Designing a small helical binder for a RelE/ParE family toxin

The target is a RelE/ParE family toxin of a type II toxin-antitoxin system from Chitinophagaceae, and the sequence may represent just one domain. Its binding site comprises an N-terminal loop and strand, together with neighboring helices that mix nonpolar and polar side chains.

Target sequence: MASKPKEIIVSPLAAKDLDELYHYLQSEFEQIAVEKFNKKWISFLAVIATHPRLFPILNKQKNLRKYAIHPKTLIVYKPSVRAIEIVTVFNNRQNPKNLKLLISRKK

The starting binder is a 94-residue miniprotein: LMELVSLIFRMNSSNYKEVLKEFEKEVEKLAKEAKKAKDKKLAKRYLKDIDKAVKKVEKAIKKKKSKNEVKGAFWNLLALMQQLSNALEKEKSQ

Predicted starting complex, target first:
Amino acid sequence: MASKPKEIIVSPLAAKDLDELYHYLQSEFEQIAVEKFNKKWISFLAVIATHPRLFPILNKQKNLRKYAIHPKTLIVYKPSVRAIEIVTVFNNRQNPKNLKLLISRKK
Amino acid sequence: LMELVSLIFRMNSSNYKEVLKEFEKEVEKLAKEAKKAKDKKLAKRYLKDIDKAVKKVEKAIKKKKSKNEVKGAFWNLLALMQQLSNALEKEKSQ
Repeated sequence: MASKPKEIIVSPLAAKDLDELYHYLQSEFEQIAVEKFNKKWISFLAVIATHPRLFPILNKQKNLRKYAIHPKTLIVYKPSVRAIEIVTVFNNRQNPKNLKLLISRKK
Repeated sequence: LMELVSLIFRMNSSNYKEVLKEFEKEVEKLAKEAKKAKDKKLAKRYLKDIDKAVKKVEKAIKKKKSKNEVKGAFWNLLALMQQLSNALEKEKSQ
């Protein structure tokens, strides 16, 4: 019997990060590039729901994985037994050191 | 489903219910397509979870959760809708 994919939980922090990224993309890029991002984002959510361990480990102890949706944009997520949490979306243009701070903090 | 992505990015507390109505229209379209599914058991499980996700969005709006919490609930709903859409599309191409 085919199993249903895992539930996706987009954290409030990740939702904020996505909004900030979207505004940046809208201000700097053509509509076609923004639509391409939107397509990649939704496809990513569907892919990890069936393949939660597909992408590389970012932090083994915290069970964090990473996906580079764009060369300078990293999605950090945490698979669990029941669900997959999208923890944050990090854009290198903002501040590369912020990623280290985020993964070193307690949840 | 791509037009729904833009709605999540652009919505605010003044139009959450209007955006949810647009999502509910797309859920109805998916439900009609799901009636034609070869794997009806899987489609029914998706629709059940989609219904639960719609109710979670409604609850977040009623409880006046933060903008980011409401948007998170909408992202969760959209992800389920996309998963059902992908499953239905896969049946057509096989």

Binder helix 3 lies near the target's N-terminus, while helices 1 and 4 meet the target's helices, with helix 4 also reaching the strand. Every structure and binding outcome here is computed, and none has been measured. Each step swaps one or more residues in the reference, the best binder so far, which is initially the starting design.

1. Glu69Ala shortens a helix 4 residue that rests on target Pro12. Predicted affinity following the swap turns out essentially unchanged, and the reference stays. Alanine makes no lasting contact with the target, which suggests that the glutamate contributes little.

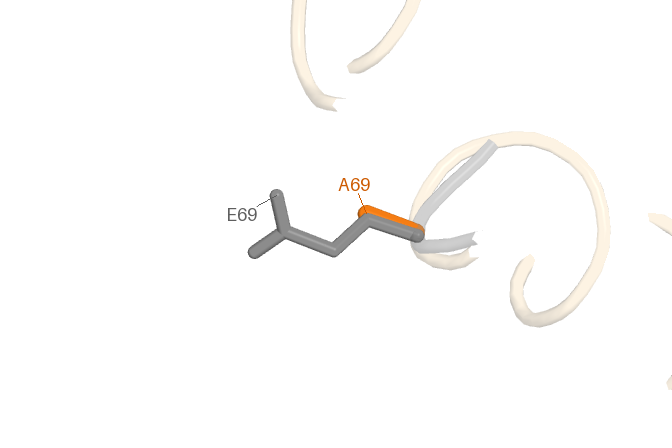
Glu69Ala, with the old side chain gray and the new one orange; target residues, blue in the close-ups, are too distant to appear here. These views use one predicted model apiece and draw its polar contacts as dashes; a bond that most other predictions lack is treated as absent in the text.

2. Asp49Phe, in helix 3, replaces an aspartate that forms a salt bridge with target Lys4. The predicted effect on binding, judged against the reference, is an improvement, and this design becomes the reference. Phenylalanine packs against target Lys4 and Pro5. Covering the lysine's hydrocarbon stem and the proline ring is probably worth more than a charge pair that competes with water.

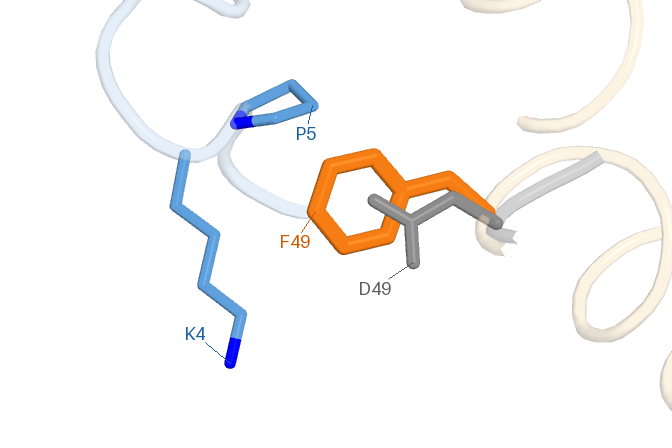
Asp49Phe beside target Lys4 and Pro5.

3. Gly72Ala adds a methyl group in helix 4, where glycine only grazes target Ile8. With this swap, the binder's modelled affinity climbs, and Ala72 is carried forward. Alanine settles against target Val10. The methyl group plausibly fills a small nonpolar gap, and alanine also favors a helix more than glycine does.

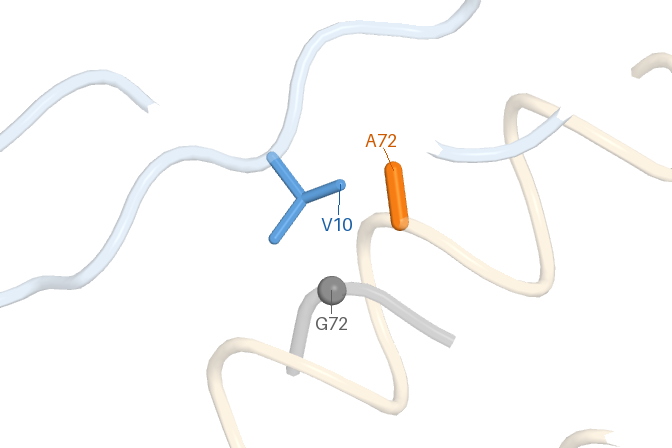
Gly72Ala beside target Val10.

4. Leu80Asn puts a polar amide in helix 4, where leucine lightly brushes target Pro5, Lys6 and Glu7. Computed affinity turns out about the same, so Leu80 stays. Asparagine hydrogen bonds to the backbone of target Ile8, and the binder shifts, exchanging some helix 1 contacts for others. The gains and losses may simply cancel.

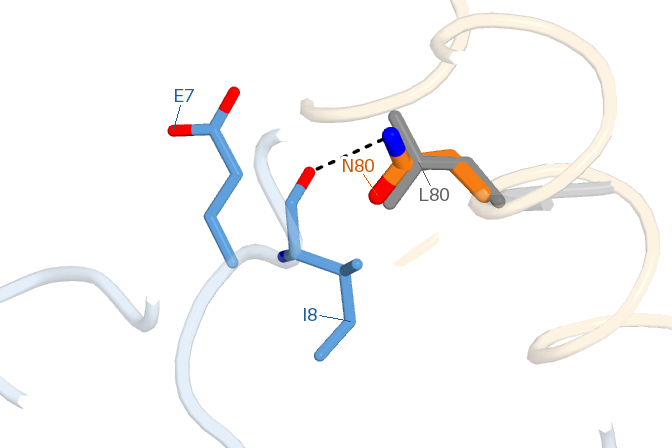
Leu80Asn beside target Glu7 and Ile8.

5. Val5Ile, Lys56Arg and Trp75Tyr come together. In the reference, Val5 of helix 1 touches target Asn38 and Ile42, Lys56 of helix 3 pairs with target Glu7, and Trp75 of helix 4 lies against target Val10 and Trp41. The expected effect on binding is a reduction, and the swaps are dropped. The binder shifts, bringing Ile5 to target Tyr22, while Arg56 keeps the salt bridge. Tyr75 meets target Ala15, Asp19 and Tyr22, hydrogen bonding to the aspartate. Losing the broad tryptophan ring may be costly, but no swap is tested alone.

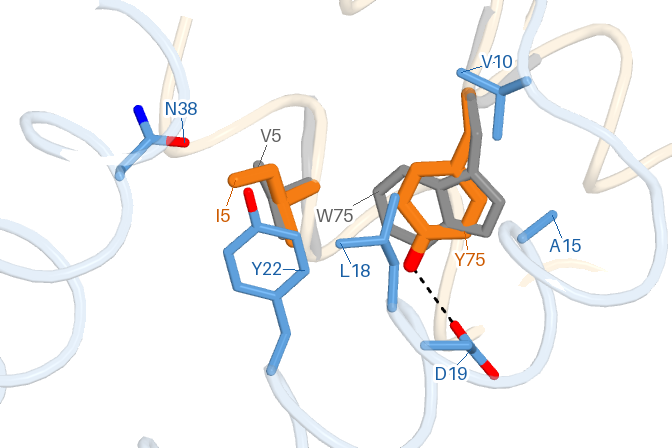
Trp75Tyr and Val5Ile among target Val10, Ala15, Leu18, Asp19, Tyr22 and Asn38.

6. Ala79Leu enlarges a helix 4 residue that sits against target Ile8 and Leu45. Here the binder's predicted affinity slips, so Ala79 is retained. Leucine keeps only the Leu45 contact, and helix 3 loses contacts with target Ser3, Lys4 and Pro5. The larger side chain probably holds the two surfaces apart, even though its chemistry suits its neighbors.

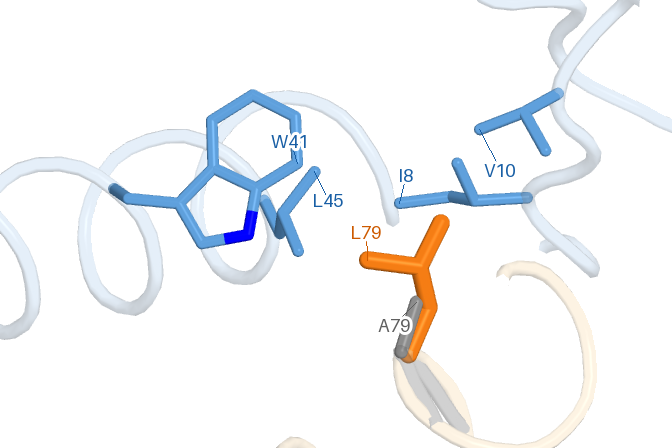
Ala79Leu among target Ile8, Val10, Trp41 and Leu45.

7. Phe9Met, Asn68Ile and Asn76Ser are combined. Phe9 of helix 1 contacts target Leu18, Tyr22, Phe37 and Asn38. In helix 4, Asn68 touches target Pro12 and Lys16, and Asn76 hydrogen bonds to the backbone of target Ile8. Modelled affinity turns out higher, and all three swaps enter the reference. The binder repositions: Met9 lies along target Tyr22, His23 and Gln26, Ile68 covers target Pro12, Ala15 and Lys16, and Ser76 bonds to the backbone of target Val10. The new arrangement seems to fit better, though no single swap can be credited.

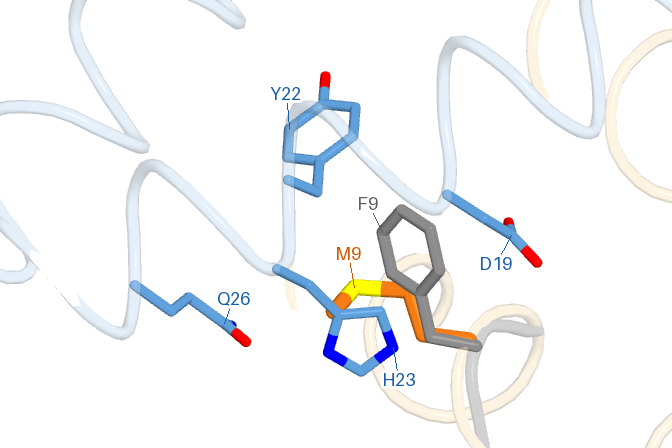
Phe9Met beside target Asp19, Tyr22, His23 and Gln26.

8. Ile68Val, Lys71Leu and Ser76Asp all alter helix 4. Ile68 covers target Pro12, Ala15 and Lys16, Lys71 forms a salt bridge with target Asp19, and Ser76 bonds to the target's Val10 backbone. The predicted effect on binding is a large reduction, and the reference stands. No reliable binding arrangement emerges, so new contacts cannot be assigned. Reduced packing, the missing positive charge or an acid placed against the strand could each contribute.

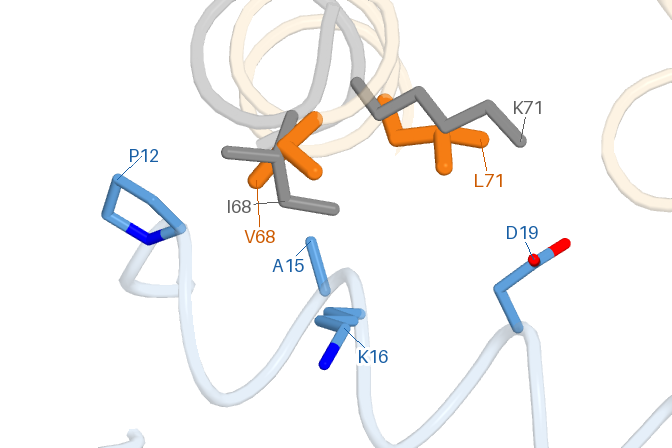
Ile68Val and Lys71Leu with target Pro12, Ala15, Lys16 and Asp19.

9. Met2Lys introduces a charge at the start of helix 1, where methionine touches target Asn38. The binder's computed affinity is preserved, and the reference keeps Met2. Lysine only skims target Glu35, and binder Gln82 loses its hydrogen bond to target Asn38. Neither Asn38 contact appears essential.

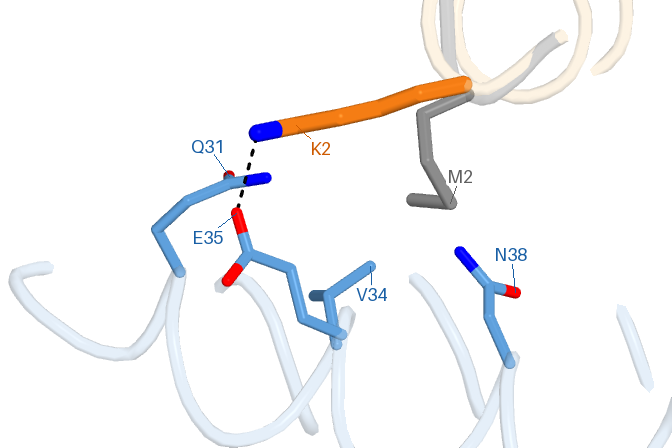
Met2Lys near target Gln31, Val34, Glu35 and Asn38.

10. Val5Tyr places an aromatic ring in helix 1, where valine now rests on target Tyr22. Expected affinity turns out much as before, and the swap is not kept. Tyrosine reaches target Val34 as well as Tyr22, while binder Gln82 again loses its bond to target Asn38. There seems to be room for a ring, but little net reward.

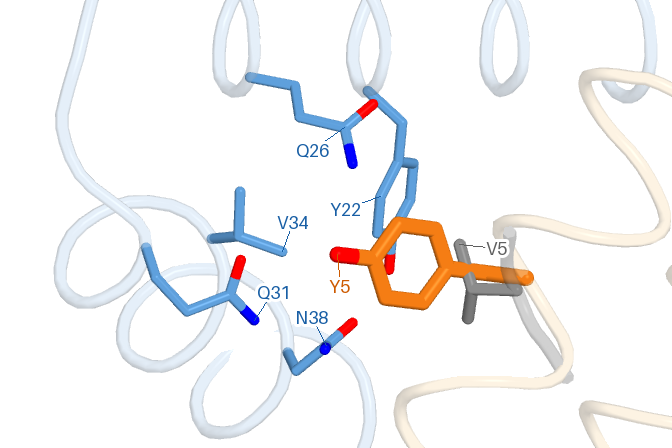
Val5Tyr near target Tyr22, Gln26, Gln31, Val34 and Asn38.

11. Lys52Ser shortens a helix 3 lysine that packs against target Glu7 and forms a salt bridge with it. The modelled effect on binding is neutral, leaving the reference as it is. Serine has no persistent partner on the target, while binder Ala79 gains contact with target Ile8. The salt bridge may offer little over leaving both charges in water.

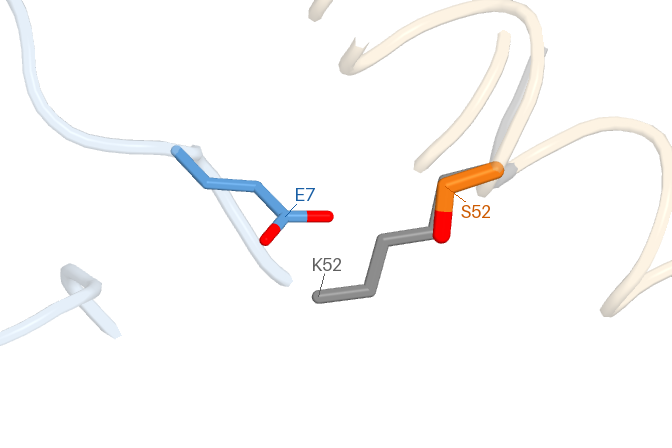
Lys52Ser near target Glu7.

12. Lys52Tyr replaces the same partner of target Glu7 with an aromatic residue. With this swap, predicted affinity holds steady, and Lys52 remains. Tyrosine makes only glancing contact with the glutamate. Since small, large and charged side chains fare alike, this position probably adds little.

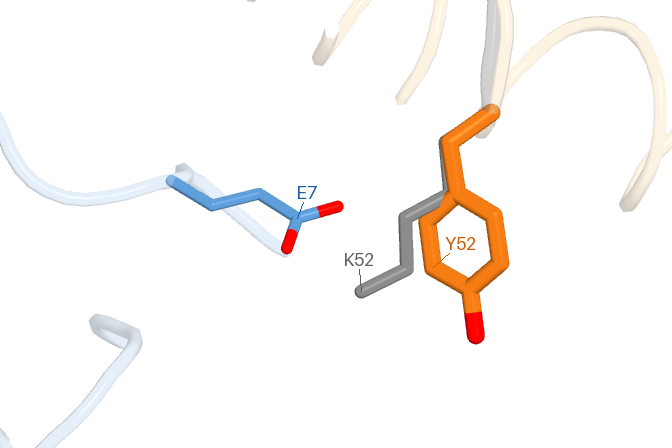
Lys52Tyr near target Glu7.

13. Arg45Val, Phe49Tyr and Lys56Tyr remodel helix 3. Arg45 packs on target Lys4 and Pro5 and bonds to the Pro5 backbone, although its charge lies near the like charge of Lys4. Phe49 now rests on target Lys6 and Glu7, and Lys56 grazes target Glu7 and Ile9. Computed affinity turns out about level, and none of the swaps is adopted. Val45 and Tyr49 maintain the packing, Tyr49 takes over the backbone hydrogen bond, and Tyr56 has no stable contact. Keeping similar interactions may explain the result, though opposing effects could be hidden.

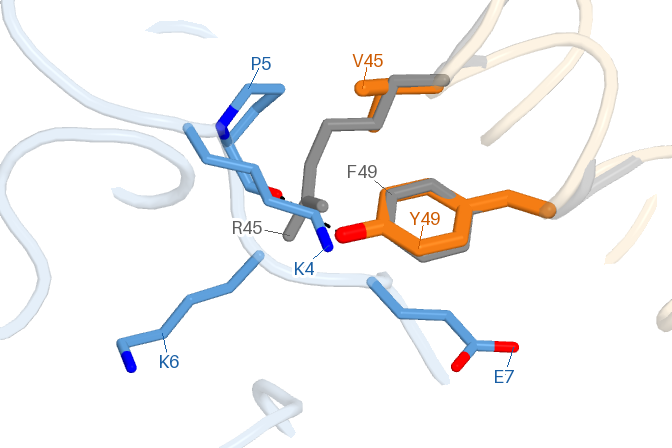
Phe49Tyr and Arg45Val beside target Lys4, Pro5, Lys6 and Glu7.

14. Met2Trp, Ser76Asp and Asn86Leu are made together. Met2 touches target Asn38, Ser76 bonds to the target's Val10 backbone, and Asn86 of helix 4 rests on target Ile42. The predicted effect on binding is a steep reduction, and the set is discarded. Trp2 contacts target Gln31, Val34 and Glu35, while Leu86 only brushes target Ile42 and Ala46. Asp76 keeps the backbone bond and packs on target Ile9 and Val10, but binder Ile68 loses target Pro12. Ser76Asp also features in step 8, so burying its charge is a plausible cause, although neither step isolates it.

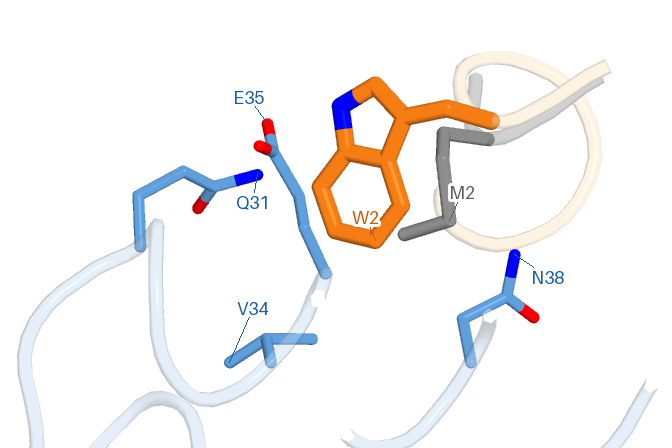
Met2Trp near target Gln31, Val34, Glu35 and Asn38.

15. Met9Thr shortens the helix 1 residue lying along target Tyr22, His23 and Gln26. The binder's expected affinity is preserved, and Met9 stays. Threonine touches target Asp19 and His23, with a backbone hydrogen bond to the latter, and binder Ser6 bonds to target Gln26. These polar contacts may make up for the lost packing.

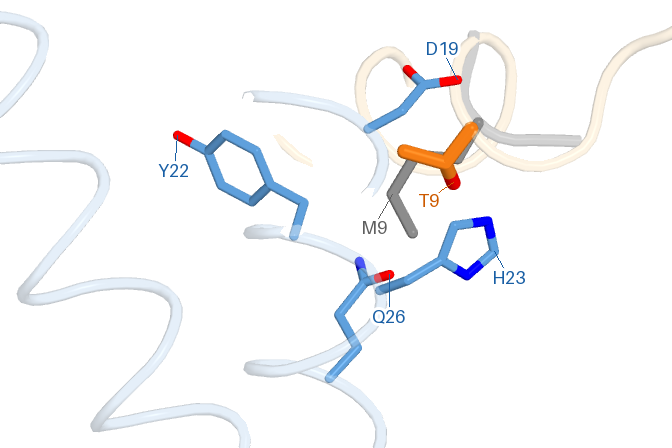
Met9Thr beside target Asp19, Tyr22, His23 and Gln26.

16. Ile68Leu moves the branch point of the helix 4 side chain covering target Pro12, Ala15 and Lys16. Modelled affinity turns out practically unchanged, and the reference keeps isoleucine. Leucine retains only the Lys16 contact. The contacts do not explain why this costs so little.

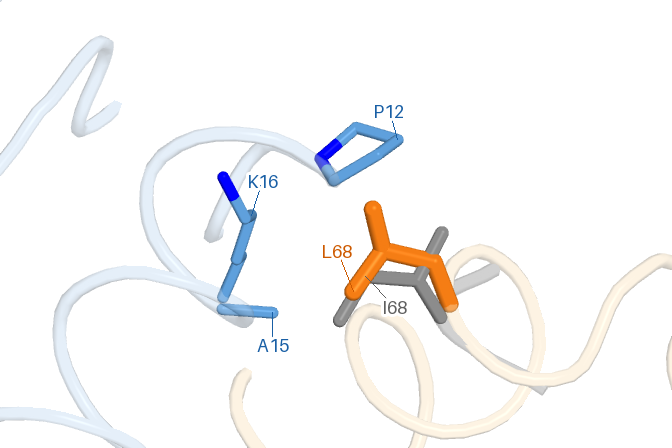
Ile68Leu beside target Pro12, Ala15 and Lys16.

17. Met9Glu puts an acid in place of the methionine next to target Tyr22, His23 and Gln26. The computed effect on binding is neutral, so the swap is set aside. Glutamate packs against target His23 and hydrogen bonds to it, and binder Met2 picks up target Tyr22. As with threonine, this partly polar patch seems to accept hydrogen bonding in place of nonpolar packing.

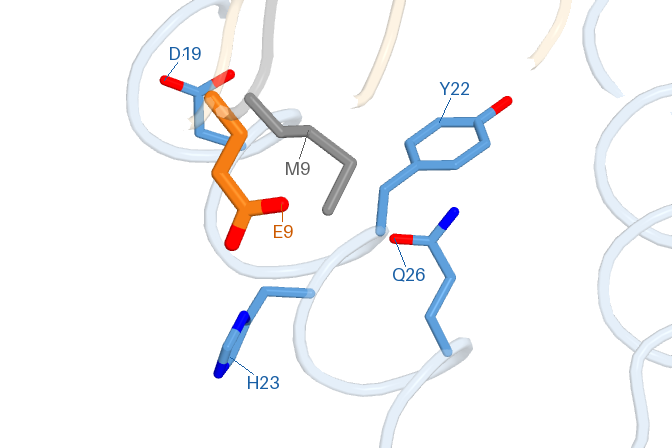
Met9Glu beside target Asp19, Tyr22, His23 and Gln26.

18. Ala72Met lengthens the helix 4 residue that now sits against target Pro12. With this swap, the binder's predicted affinity falls sharply, and Ala72 stays. Methionine still touches Pro12, so the contacts alone do not explain the loss. A likely reading is that the space suits a methyl group and is crowded by a long chain.

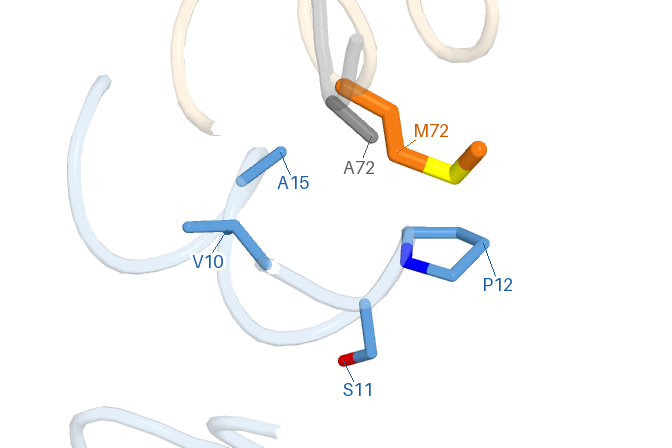
Ala72Met beside target Val10, Ser11, Pro12 and Ala15.

The best design is the reference established in step 7, carrying Phe9Met, Asp49Phe, Asn68Ile, Gly72Ala and Asn76Ser. It is predicted to bind far better than the starting design, and its interface is modelled with confidence.

Final sequence: LMELVSLIMRMNSSNYKEVLKEFEKEVEKLAKEAKKAKDKKLAKRYLKFIDKAVKKVEKAIKKKKSKIEVKAAFWSLLALMQQLSNALEKEKSQ

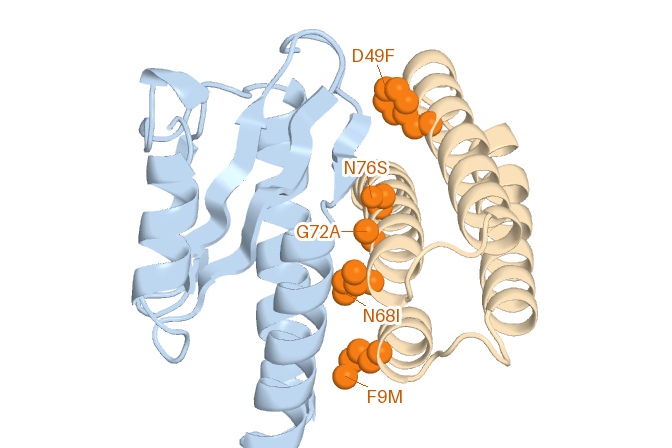
The final complex, with the target pale blue, the binder pale orange and the side chains that differ from the start shown as orange spheres.

For this target, the predictions favor a close-fitting helix 4, with alanine at binder positions 72 and 79, and an aromatic ring at position 49 against the target's N-terminal segment. They also favor keeping Trp75 against target Val10, Ala15, Leu18 and Tyr22, a small neutral Ser76 at the strand backbone, a nonpolar residue at 68, and Lys71 opposite target Asp19, although the evidence for these comes mostly from combined swaps. Binder Gln82 and Gln83 add hydrogen bonds to the helix bearing target Asn38 to Ala46, but are never varied.

Binder positions 2, 5, 9, 52, 69 and 80 each tolerate a change of chemistry with no predicted gain. The models argue against bulk at 72 and 79 and, less certainly, against aspartate at 76. Overall, they favor side chains sized to the available space over added bulk or peripheral salt bridges.